Engineer: The target is a DUF2922 domain-containing protein from Eubacteriales: MATKEMLELVFTNQMGREVVLRVKDPKADLTPAQVAAAMDTIIASNVFTTTGGDLVNKKDVRLVSSSVTDLWNP

The starting design is an 82-residue minibinder: SIEEQLLRGRSPEEIIAFVEKTFEILIDNLNFKSLEALAKILRILIRVLDAIAGKVSKKSRKEWEKLKKRIEKELKKVEAAQ

How does it sit on the target?

Analyst: The binder's second helix lays Phe18, Lys21, Ile25 and Leu26 against a largely nonpolar surface. The following loop meets the target's loop around Val47, Phe48 and Thr49, and the binder's first and third helices add contacts at the edge. All structures and binding outcomes here are computed predictions of interface quality, with no experiment behind them.

Engineer: Call the best design at each point the parent. Would the binder replacement F18I be expected to disrupt binding?

Analyst: Phe18 rests on target Ala37, Ala38 and Thr41. Replacing it is predicted to enhance binding greatly, so this design becomes the parent. Ile18 meets target Gln34, Ala37 and Ala38, while binder Thr22 gains target Thr41 and Ile42. The smaller side chain probably lets the helices settle together.

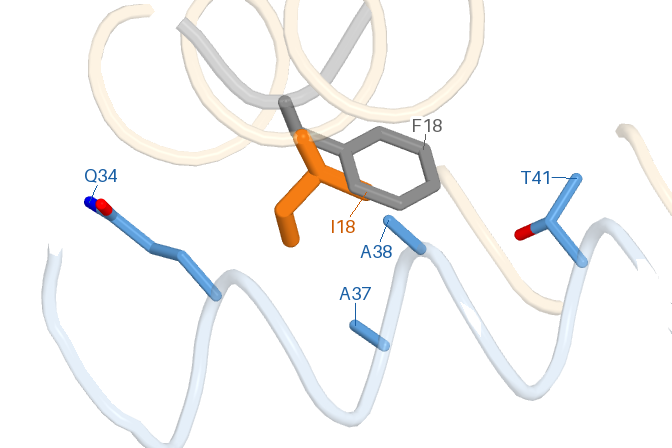
F18I beside target Gln34, Ala37, Ala38 and Thr41, with the old side chain gray, the new one orange and the target's residues blue. Each close-up shows one of several predicted models, with close polar atoms joined by dashes; the description keeps to bonds found in a majority of the models.

Engineer: After K33W, is the binder predicted to hold on more or less avidly?

Analyst: Lys33, in the loop, forms a salt bridge with target Asp54 and hydrogen bonds with target Asn46 and the Val47 backbone. The variant is predicted to bind far less avidly. Those bonds vanish, and Trp33 lies against target Leu21, Ile42, Val47 and Phe48 in an altered pose. The ring apparently seeks nonpolar surface at the cost of a polar anchor.

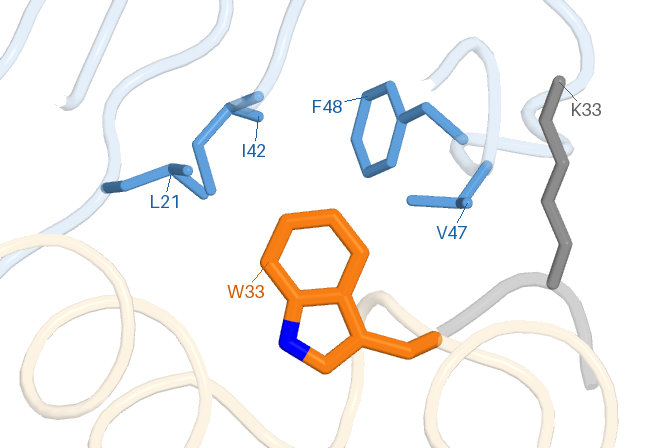
K33W with target Leu21, Ile42, Val47 and Phe48, the old binder laid onto the new pose.

Engineer: Is D28G with I41T predicted to bind more tightly or more loosely than the parent?

Analyst: Asp28, ending the second helix, touches target Val23 and bonds to the target's Lys24 backbone. Binder Ile41, in the third helix, touches target Ser45. The pair is predicted to bind about as well, so the parent stays. Binder Thr41 keeps its contact, while Gly28 only grazes target Arg22, suggesting that the aspartate's bond is dispensable.

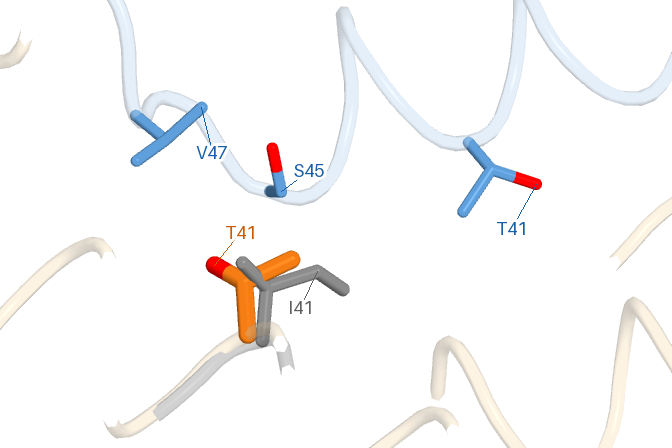
I41T with target Thr41, Ser45 and Val47.

Engineer: For D28Q with L30G, which way does computed binding move, if at all?

Analyst: Asp28 has that backbone bond, and binder Leu30, in the loop, only brushes target Phe48. Predicted binding improves, and both replacements carry forward. Gln28 keeps the bond and the contact with target Val23, and Gly30 remains marginal. Removing a charge or freeing the loop may help, but the contacts do not explain the gain or assign it to either replacement.

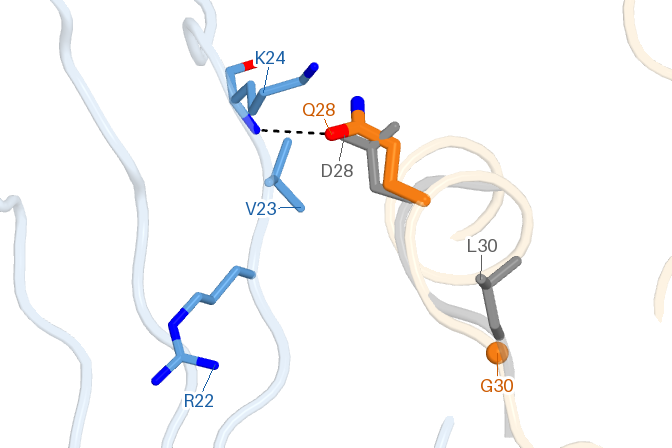
D28Q and L30G with target Arg22, Val23 and Lys24.

Engineer: Is the E24D design modelled as a stronger or weaker binder than this parent?

Analyst: Glu24, in the second helix, hardly reaches target Val23. The design is predicted to be on par and is not kept. Asp24 is similarly peripheral, with the same charge.

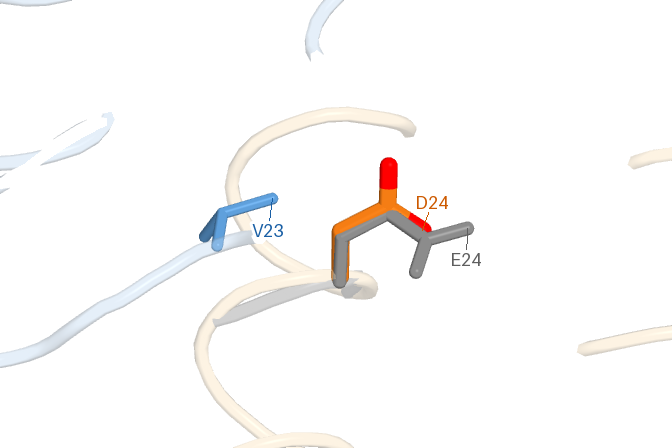
E24D beside target Val23.

Engineer: How does R10W change the expected affinity?

Analyst: Arg10, in the loop after the first helix, skims target Ala37. Predicted affinity is about unchanged, and the parent stays. Trp10 does cover target Ala33, Gln34 and Ala37, so added contact at this rim seems to be worth little.

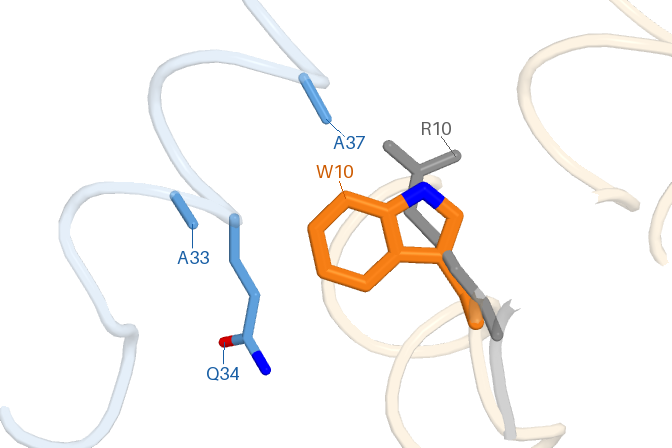
R10W with target Ala33, Gln34 and Ala37.

Engineer: Would L26Y disrupt the modelled binding?

Analyst: Leu26 sits against target Ile42 and Phe48. Yes, the prediction is weaker binding. Tyr26 keeps both, reaches target Val47 and hydrogen bonds to target Ser45, but binder Ile18 loses target Ala38. The larger ring may shift the helix, at a cost the new bond cannot repay.

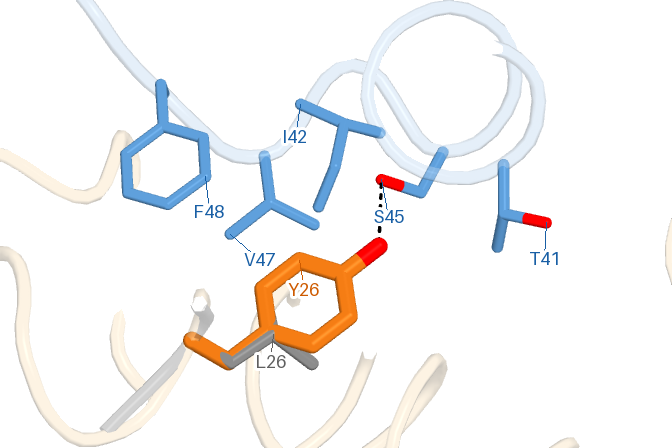
L26Y with target Thr41, Ile42, Ser45, Val47 and Phe48.

Engineer: After K21R with I41L, is predicted binding more or less avid?

Analyst: Lys21 lies along target Leu7, Leu30 and Ala38, and Ile41 meets target Ser45. Apparently neither: modelled binding holds level, and the parent stands. Arg21 forms a salt bridge with target Asp29 and touches target Leu30 and Val35, while Leu41 adds target Val47. Lost contacts, including those with target Leu7 and Ala38, may offset these gains.

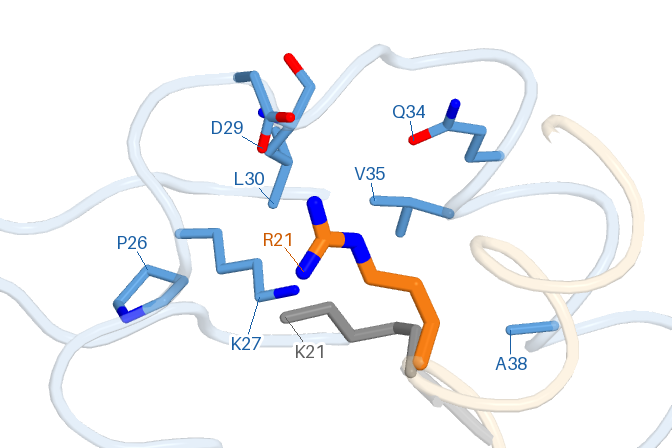
K21R with target Pro26, Lys27, Asp29, Leu30, Gln34, Val35 and Ala38.

Engineer: Is I18F with N29K expected to bind more tightly or more loosely?

Analyst: Ile18 meets target Gln34, Ala37 and Ala38. Binder Asn29, in the loop, touches target Leu21 and Phe48 and bonds to the target's Arg22 backbone. The pair is predicted to bind far more loosely. Phe18 retains only target Ala37, Lys29 finds no stable partner, and binder Gln28 switches its bond from target Lys24 to Arg22. The earlier comparison at position 18 suggests that phenylalanine contributes, but the lysine's share is unknown.

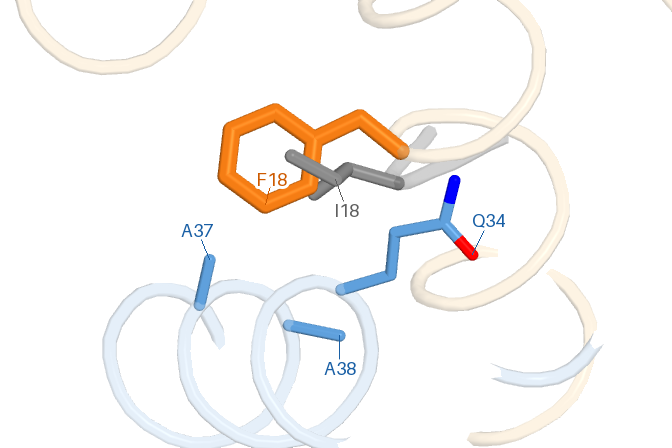
I18F with target Gln34, Ala37 and Ala38.

Engineer: For I44L, what is the direction of any change?

Analyst: Ile44, in the third helix, has no lasting contact with the target. There is no predicted change, and the parent stays. Leu44 also lacks a stable partner, as suits a conservative replacement away from the interface.

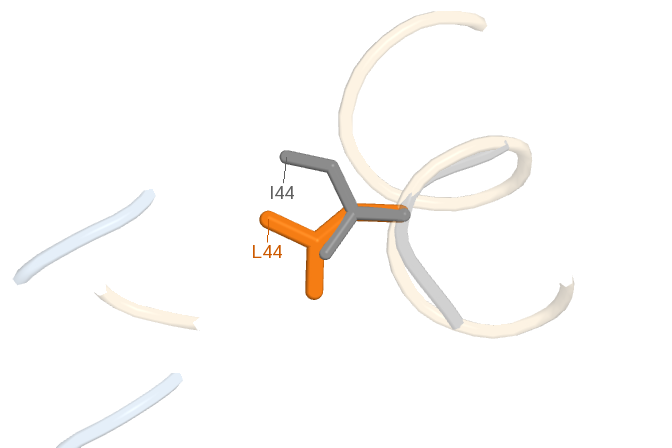
I44L, with no target residue close enough to draw.

Engineer: Is the L38W design expected to be stronger or weaker than the parent?

Analyst: Leu38, also in the third helix, just grazes target Val47. The design is predicted to be weaker. Trp38 does little more, while binder Ile25 loses target Phe48 and binder Leu26 loses target Ile42. Its bulk may disturb the binder's own packing and so displace the interface residues.

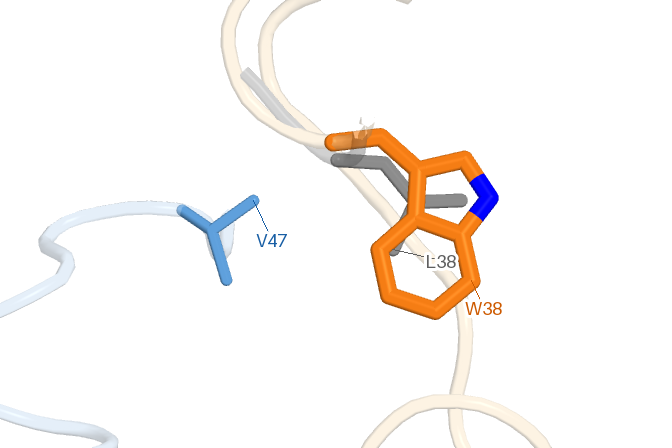
L38W beside target Val47.

Engineer: What does K21L do to computed affinity?

Analyst: Lys21 contacts target Leu7, Leu30 and Ala38. The replacement raises predicted affinity and joins the parent. The new leucine keeps those partners and adds target Val23 and Val35. All are nonpolar, so a branched hydrocarbon probably suits this pocket better than charged lysine or arginine.

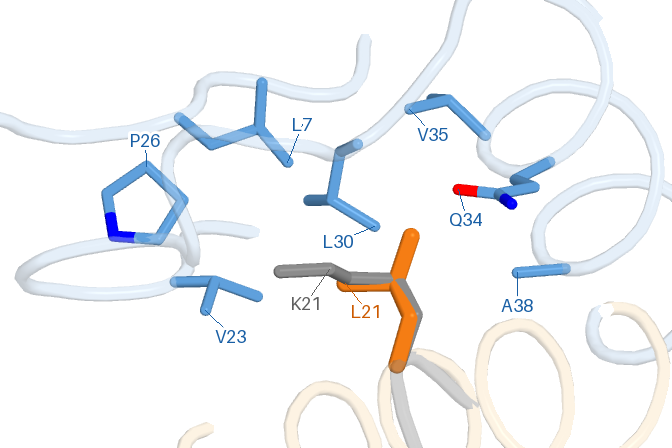
K21L with target Leu7, Val23, Pro26, Leu30, Gln34, Val35 and Ala38.

Engineer: Would N29F with F32M be predicted to disrupt binding?

Analyst: Asn29 bonds to the target's Arg22 backbone, and its loop neighbour Phe32 covers target Val47 and Phe48. Yes, binding is expected to weaken. Phe29 touches target Leu21, Arg22 and Phe48 but lacks the bond, while Met32 keeps the old partners. The missing bond is a plausible cause, though neither replacement is seen alone.

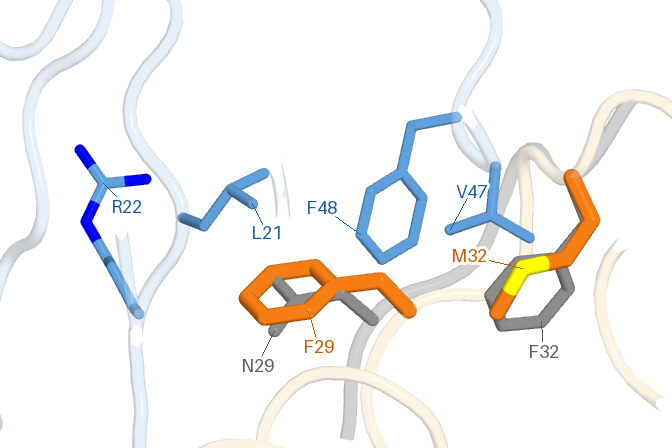
N29F and F32M with target Leu21, Arg22, Val47 and Phe48.

Engineer: After A17G, is the design expected to bind more or less avidly?

Analyst: Ala17, in the second helix, scarcely meets target Gln34. Predicted binding looks unchanged, so alanine stays. Gly17 only skirts target Leu30 and Gln34, suggesting that the methyl group adds little.

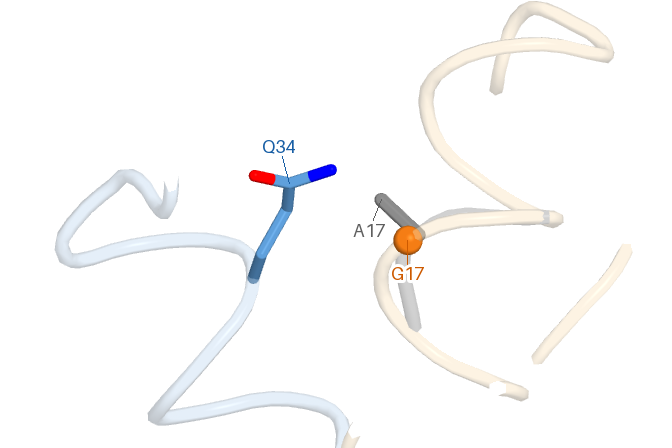
A17G beside target Gln34.

Engineer: Is the I25W design predicted to bind more tightly or more loosely than the parent?

Analyst: Ile25 nestles among target Leu9, Leu21, Ile42 and Phe48. The design is expected to bind far more loosely. Trp25 retains those partners and adds target Val23, but binder Leu26 loses target Ile42. The ring is probably too large for this pocket, although the contacts alone hardly explain so large a drop.

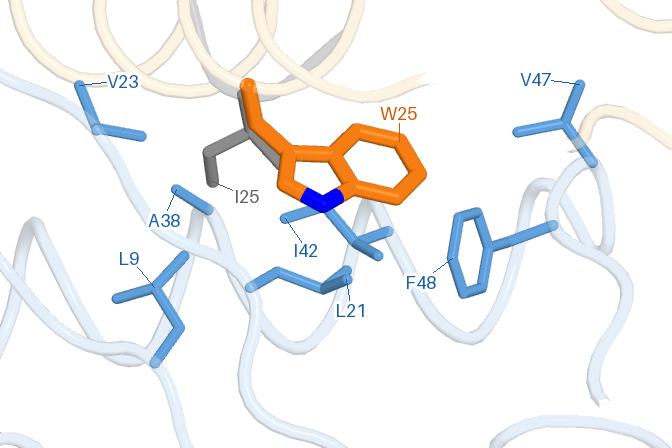
I25W with target Leu9, Leu21, Val23, Ala38, Ile42, Val47 and Phe48.

Engineer: For E24I with F32K, does predicted binding move up or down?

Analyst: Glu24 brushes target Val23, and Phe32 lies on target Val47 and Phe48. Computed binding moves neither way, and the parent remains. Ile24 now rests against target Val23, and Lys32 keeps the ring's partners, perhaps through its hydrocarbon stem. An aromatic ring seems optional there, unless the replacements offset each other.

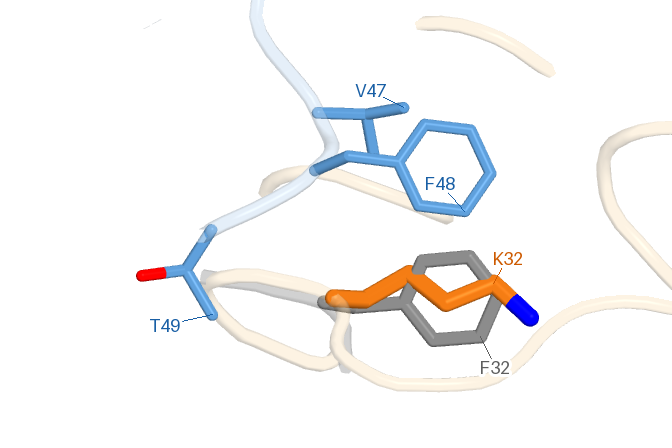
F32K with target Val47, Phe48 and Thr49.

Engineer: Is R10F with N31E modelled as stronger or weaker?

Analyst: Arg10 skims target Ala37, and binder Asn31 pairs backbone to backbone with target Thr49. The design is predicted to be about on par and is not kept. Phe10 settles on target Ala37, and Glu31 preserves the bond, presumably because it needs no side chain atoms.

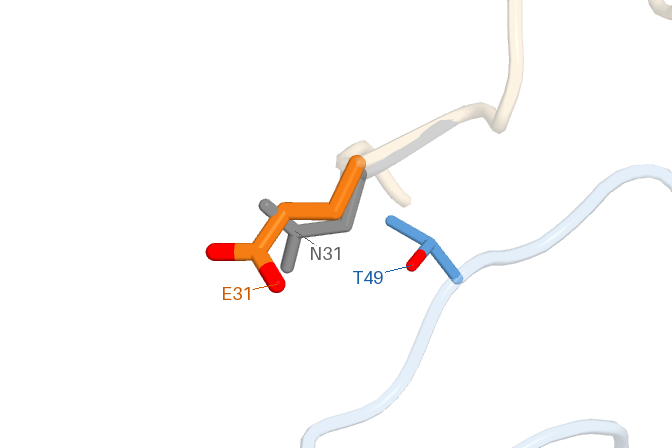
N31E beside target Thr49.

Engineer: How does L6V affect predicted affinity?

Analyst: Leu6, in the first helix, makes only glancing contact with target Thr41. Expected affinity is about the same, so leucine stays. Val6 is just as marginal, which probably leaves little to gain or lose.

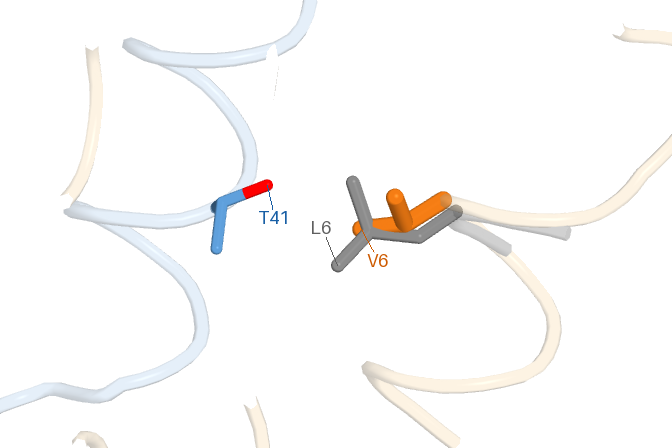
L6V beside target Thr41.

Engineer: Would E20D be expected to disrupt binding?

Analyst: Glu20, in the second helix, leans on target Lys27 and forms a salt bridge with it. No, predicted binding looks undisturbed, and the parent stands. The shorter Asp20 gives up the packing but keeps the bridge, which appears sufficient.

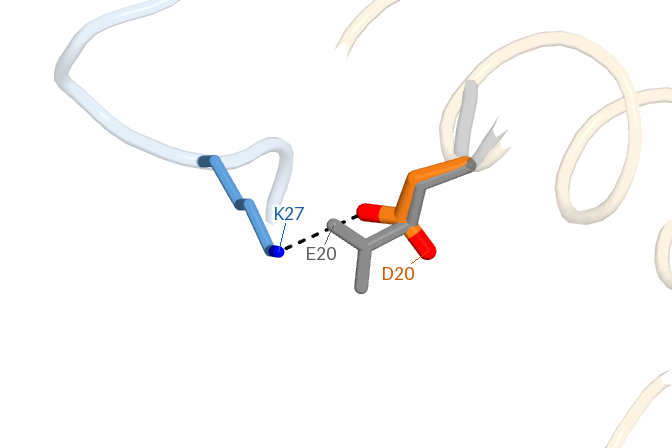
E20D beside target Lys27.

Engineer: Which design is best overall?

Analyst: The one carrying F18I, K21L, D28Q and L30G. It is predicted to bind far better than the start, with a confidently modelled interface: SIEEQLLRGRSPEEIIAIVELTFEILIQNGNFKSLEALAKILRILIRVLDAIAGKVSKKSRKEWEKLKKRIEKELKKVEAAQ

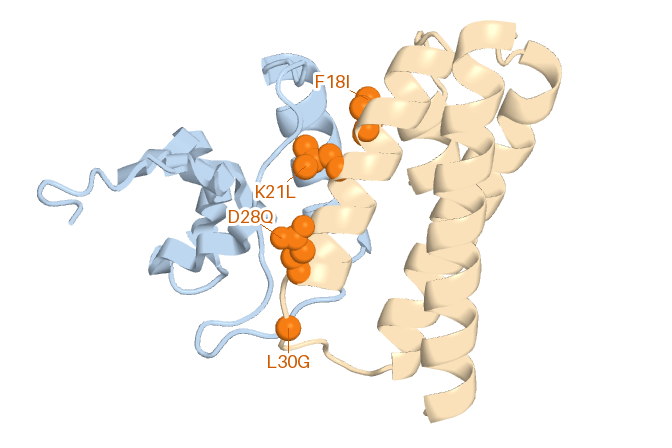
The final complex, with the target pale blue, the binder pale orange and the side chains that differ from the start as orange spheres.

Engineer: What does this target want from a binder?

Analyst: The predictions favor medium-sized aliphatic side chains along the binder's second helix. Binder Ile18 lies against target Ala37 and Ala38, binder Leu21 fills the pocket by target Leu7 and Val35, and binder Ile25 and Leu26 cover target Ile42 and Phe48.

Beyond that patch they favor polar anchors: binder Asn29 to the target's Arg22 backbone, and binder Lys33 to target Asn46, Val47 and Asp54. The binder's Gln28 and Gly30 are favored as a pair, and either acidic residue at position 20 can meet target Lys27. Binder positions 6, 10, 17, 24, 31, 41 and 44 tolerate the replacements tried, and position 32 tolerates lysine, though some of these are only examined in pairs.

The main thing to avoid is aromatic bulk. Designs that introduce it at binder position 18, 25, 26, 29, 33 or 38 are all predicted to bind less well, even when the ring touches more of the target.